# Reading the interface between a minibinder and a HEPN domain protein

## The starting design

The starting design was an 87-residue helical minibinder, modelled against a HEPN domain-containing protein from a Candidatus Woesearchaeota archaeon.

Target sequence: MKSFKDYLEGGVVKRRFDNKSKALKEESMNKFFFLEQTAALLSEQNANTFVELTYDAIMLLLRAKLSEAGYKAQGLGAHEAEIAFFEDALEKKELAMLDKLRYYRNGSVYYGEKLTEGYAKKVIAFAKEIKEKLV

Starting binder sequence: MLELVKRSLRGLLQMMQGNKLTRGIAAEAEEELDQGEGIDTVESLKRFMRRILRKVQAVAAEVPEDDEENQDNLFWIRKLLQIFLSV

All structures and binding outcomes here were computed, and none was measured in the lab.

The binder lay against a largely helical face of the target. From its helix 1, L4 touched target L41 and M15 touched target F34. Its helix 4 supplied W76, L80, I83 and F84, which together covered target K31, L35, T38, L41, T49, F50 and L53, while V87 in the tail also reached target L41. Around this mostly nonpolar patch, binder D72 and K79 formed salt bridges with target R63 and E52 respectively, and binder S86 hydrogen-bonded to target N46.

Each trial made substitutions in the baseline, meaning the best design up to that point, and was compared with it.

## Trial 1: G11->Q

The G11->Q change seemed to do little for predicted binding. In helix 1, glycine had only grazed target F34, whereas glutamine packed against the ring. Binder L80 also reached F34, and binder W76 gained a hydrogen bond to the backbone of target L53. These additions brought no clear benefit, and the baseline stayed.

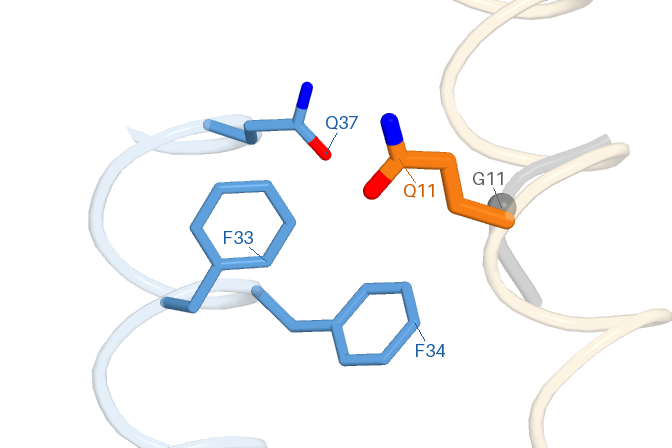
G11->Q beside target F33, F34 and Q37, with the old side chain in gray, the new one in orange and target residues in blue. In every panel, a dashed line is a polar contact in that particular model; the text follows the consensus of the predictions, so the two can differ.

## Trial 2: L80->D

With the binder carrying L80->D, predicted affinity fell sharply. The leucine in helix 4 had rested on target L53, but the aspartate variant could not be placed on the target with confidence. Burying a carboxylate among nonpolar groups strips away its water without supplying a partner, a likely reason for the loss. The substitution was dropped.

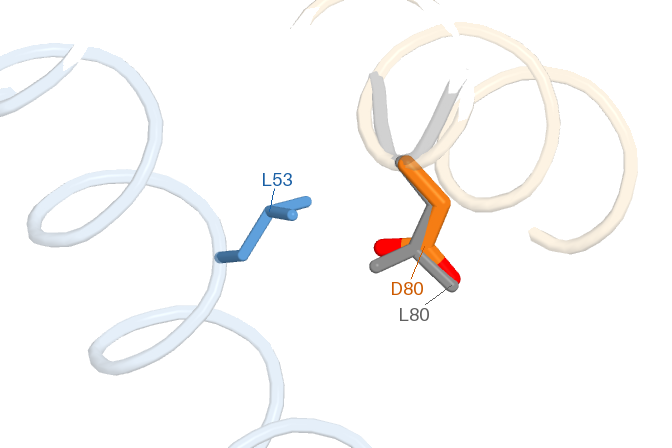
L80->D near target L53, with the variant laid onto the earlier design's pose.

## Trial 3: E68->Q and F84->L

When E68->Q and F84->L were introduced, the computed verdict was essentially no change. Both positions lay in helix 4. E68 had lacked a steady partner, and glutamine only brushed target H79. F84 had covered target T38 and L41, while the smaller leucine scarcely reached L41.

Elsewhere, binder D72 paired with target R105, and binder F75 and I83 met target D56 and L53 respectively. Gains may have offset losses, and neither substitution was kept.

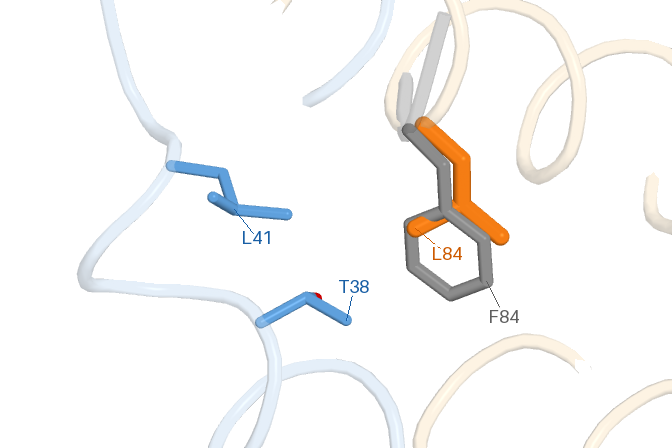
F84->L with target T38 and L41.

## Trial 4: L80->A

Introduced into this binder, L80->A improved predicted binding. Leucine had touched target L53, and alanine touched target F34 instead. Binder F84 exchanged target T38 for F34, binder I83 picked up target L53, and binder M15 reached target K31.

A methyl group suits a helix and needs little room, so it may have let the neighboring side chains settle better against the target. This variant became the baseline.

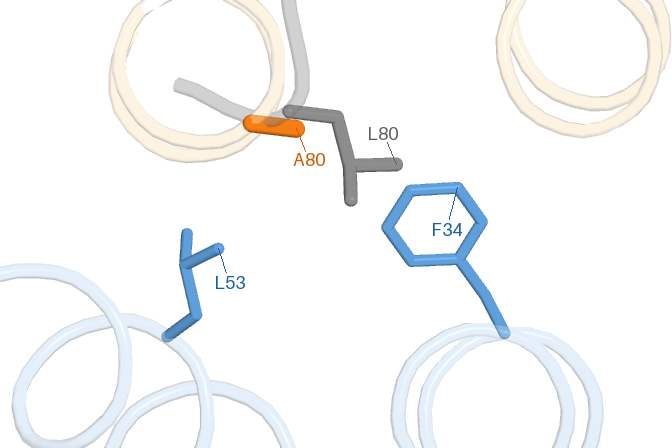
L80->A with target F34 and L53.

## Trial 5: L12->K

Predicted binding with L12->K worsened greatly. In the baseline, L12 of helix 1 lay against target F34, but lysine found no stable contact. Binder L4 also lost target L41, and binder W76 lost target L35. The charged side chain probably could not replace leucine's nonpolar packing, and the disturbance seems to have spread to both helices. L12 was retained.

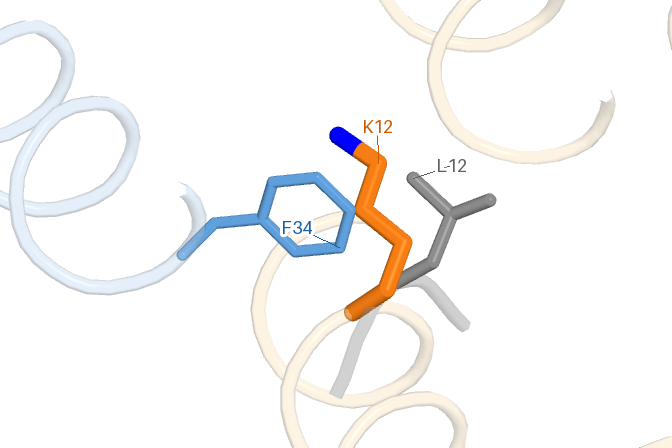
L12->K beside target F34.

## Trial 6: A80->V and V87->M

Together, A80->V and V87->M seemed to leave predicted binding where it was. Valine at 80 kept alanine's contact with target F34 and added target L53, which binder I83 gave up. In the tail, methionine lost the hold that V87 had on target L41. Position 80 apparently had room for a slightly larger nonpolar group, at least in this pairing. The baseline did not change.

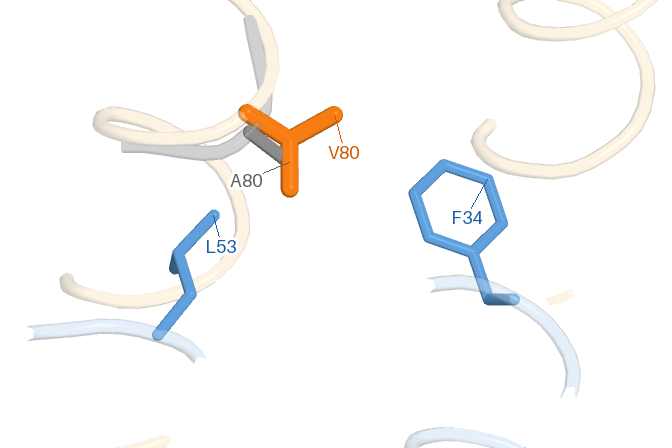
A80->V with target F34 and L53.

## Trial 7: G11->Q

Once the A80 baseline carried G11->Q, its predicted affinity rose. Glycine had hardly touched target F34, while glutamine lay across both target F33 and F34. Binder M1 also reached target L41.

Glutamine's methylene groups can pack on aromatic rings while its amide stays near water. The same substitution had been neutral in trial 1, so its value evidently depended on A80, perhaps through a shift in how the binder sat. Q11 joined A80 in the baseline.

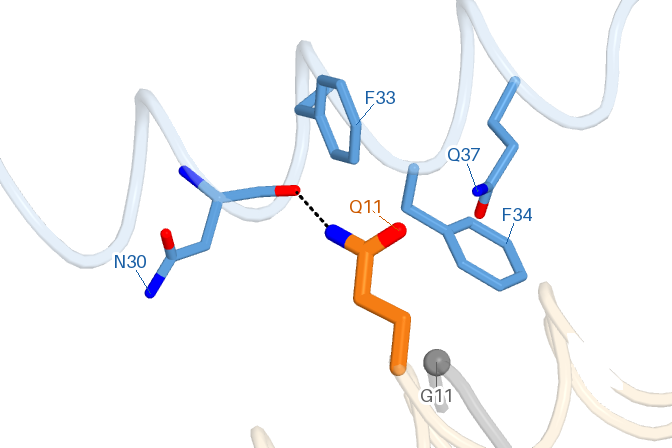
G11->Q with target N30, F33, F34 and Q37.

## Trial 8: K55->Q

For K55->Q, the predicted verdict was no real change. Neither lysine nor glutamine at this helix 3 position made a lasting contact with the target, so the charge probably mattered little. The substitution was not carried forward.

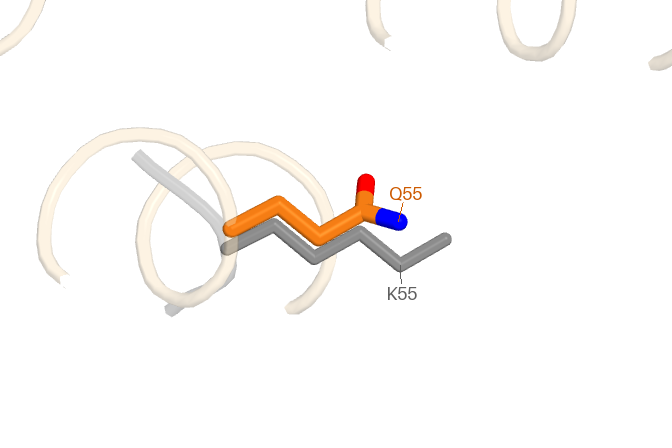
K55->Q, with no target residue close enough to be drawn.

## Trial 9: L4->R and N73->V

Introduced together, L4->R and N73->V impaired predicted binding. L4 in helix 1 had packed against target L41, whereas arginine only skimmed target A40. N73 in helix 4 had hydrogen-bonded to target E27, which a valine side chain cannot do, and only a faint contact remained. Binder W76 also lost target L35. Either substitution could have caused the decline, and both were discarded.

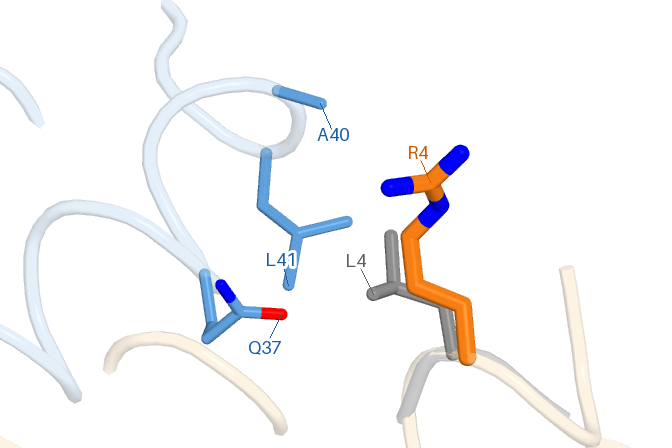
L4->R with target Q37, A40 and L41.

## Trial 10: F84->L and S86->A

Predicted binding with F84->L and S86->A held. Phenylalanine had spanned target F34, T38 and L41, and leucine kept only F34. Alanine, lacking serine's hydroxyl, lost the hydrogen bond to target N46. Neither the full aromatic ring nor this bond at the end of helix 4 appeared essential, but the pair offered no gain and was set aside.

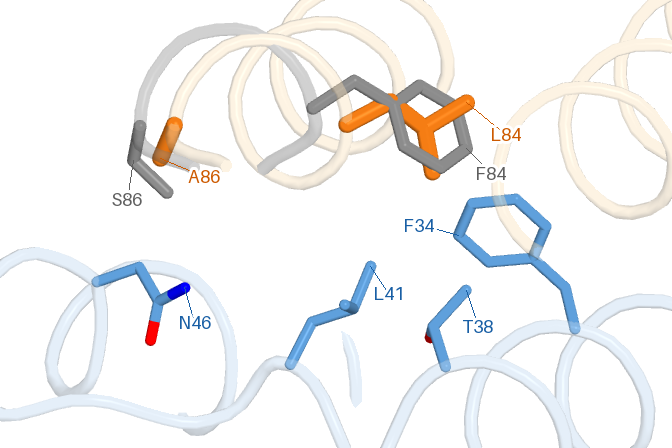
F84->L and S86->A with target F34, T38, L41 and N46.

## Trial 11: Q11->W

The Q11->W change seemed to make little difference in the prediction. Glutamine had touched target F33 and F34, while tryptophan touched F33 alone. The large, rigid ring was accommodated, but its extra surface did not translate into wider packing. Q11 stayed.

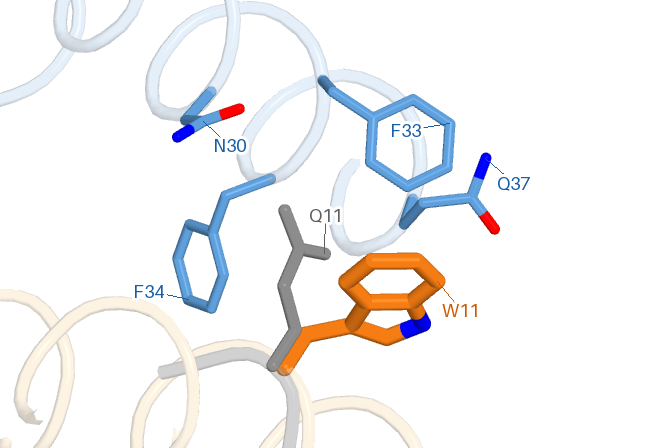
Q11->W with target N30, F33, F34 and Q37.

## Trial 12: A80->L and V87->P

With A80->L and V87->P in the binder, predicted affinity fell steeply. Leucine added target L53 to alanine's contact with target F34, while proline gave up target L41 and barely reached target Q45. Binder M15, N73 and F84 lost their respective contacts with target N30, E27 and F34.

Crowding at position 80 would agree with trial 4, but proline also constrains the backbone and may have contributed. Neither was kept.

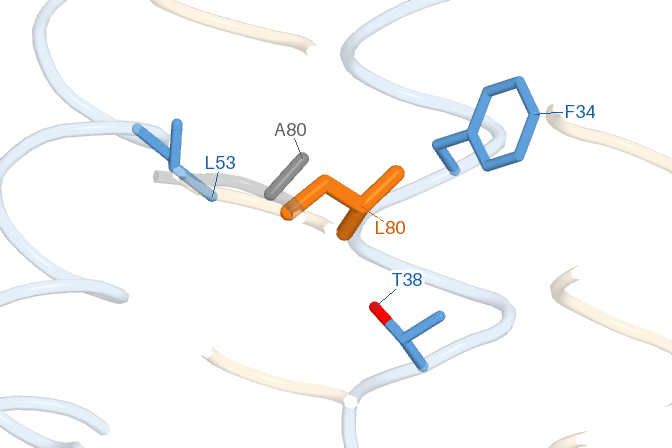
A80->L with target F34, T38 and L53.

## Trial 13: W76->I

When W76->I was introduced, the computed verdict was severe impairment. In helix 4, tryptophan had packed against target K31, F34, L35, L53 and D56 and hydrogen-bonded to the backbone of L53. Isoleucine kept K31, L53 and D56 but lost the rest.

Binder M1, Q11 and M15 in helix 1 also lost contacts, and a new salt bridge from binder D72 to target R105 did not compensate. Isoleucine has neither the broad ring nor its NH donor, which probably explains why it could not stand in. W76 remained.

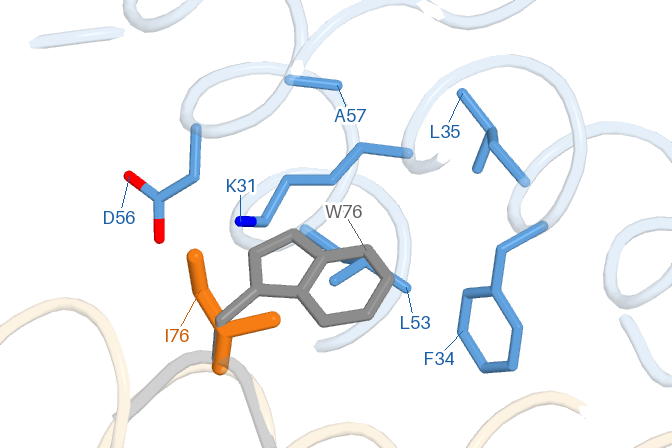
W76->I with target K31, F34, L35, L53, D56 and A57.

## Trial 14: L4->V and W76->H

Introduced into the baseline, L4->V and W76->H greatly impaired predicted binding. Valine still met target L41, as leucine had. Histidine kept only target K31 and F34 from tryptophan's contacts and lost the backbone hydrogen bond. Binder Q11 came away from target F33 and F34, and binder M15 from target N30.

Given trial 13, position 76 was the likelier cause, with histidine's ring too small to span the site, although this pair did not isolate it. Both substitutions were dropped.

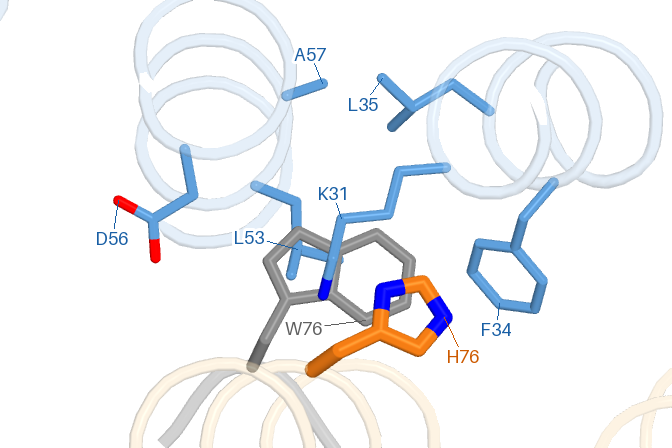
W76->H with target K31, F34, L35, L53, D56 and A57.

## Trial 15: Q11->M and I83->V

Predicted binding with Q11->M and I83->V improved. Methionine kept glutamine's contacts with target F33 and F34 and added target Q37. Valine kept isoleucine's contacts with target L41, T49 and F50, and traded target L53 for N46.

Binder D72 paired with target R105, binder F75 met target D56, and binder K79 packed against target E52. Meanwhile, binder W76 lost target L35 and binder V87 lost target L41. Flexible, nonpolar methionine suits aromatic neighbors, and the shorter valine may have eased the fit of helix 4. Their contributions could not be separated, and both entered the baseline.

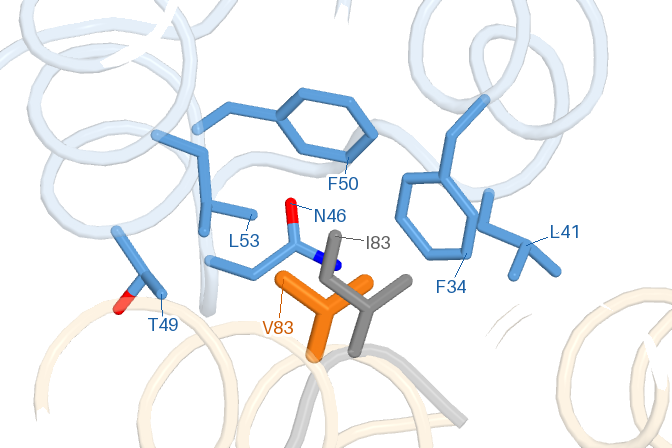
I83->V with target F34, L41, N46, T49, F50 and L53.

## Trial 16: M11->K

The M11->K change seemed to have little effect on predicted binding. Lysine kept target F33, lost methionine's contacts with target F34 and Q37, and hydrogen-bonded to target N30. Binder V5 and V87 gained contact with target L41. Position 11 was probably exposed enough for a charged tip to find a polar partner. M11 was retained.

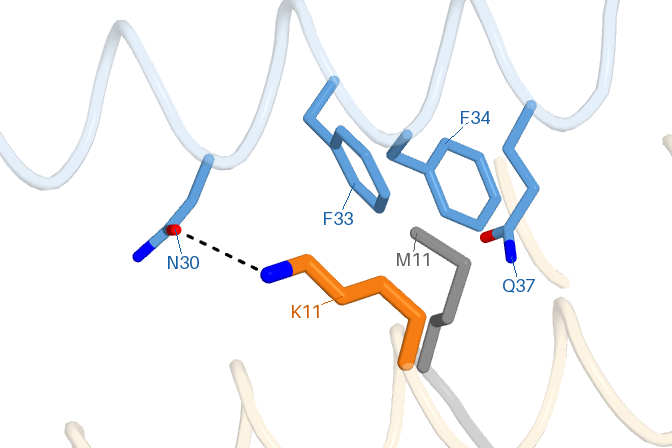
M11->K with target N30, F33, F34 and Q37.

## The best design

The best design came from trial 15. It differed from the start by G11->M, L80->A and I83->V, and its predicted binding was far better, with a confidently modelled interface.

Final binder sequence: MLELVKRSLRMLLQMMQGNKLTRGIAAEAEEELDQGEGIDTVESLKRFMRRILRKVQAVAAEVPEDDEENQDNLFWIRKALQVFLSV

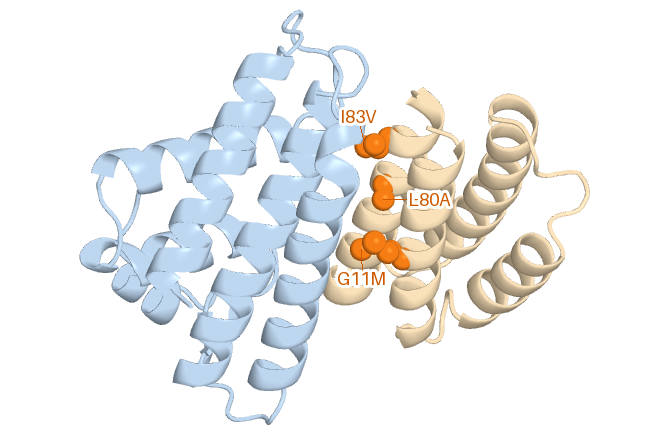
The whole final complex, with the target in pale blue, the binder in pale orange and the side chains that differ from the start as orange spheres.

## What this target wants from a binder

The predictions favored a nonpolar core over target F34, L41 and L53, anchored by binder W76 with its broad ring and hydrogen bond to the target backbone. Nearby, they favored a small nonpolar side chain at binder position 80, preferably alanine. Valine served well at 83 alongside M11, and leucine could replace F84 in the pairs tested.

In binder helix 1, the predictions favored keeping L12 against target F34 and, less certainly, a nonpolar residue at 4 against target L41. With A80 present, position 11 benefited from a side chain that reached target F33, and it accepted varied chemistry.

At the rim, the best model paired binder D72 with target R63 and R105, binder K79 with target E52, and binder N73 with target E27, though none of these was tested alone. The predictions argued against aspartate at binder position 80, lysine at 12, smaller replacements for W76, and leucine at 80, especially when paired with proline at 87.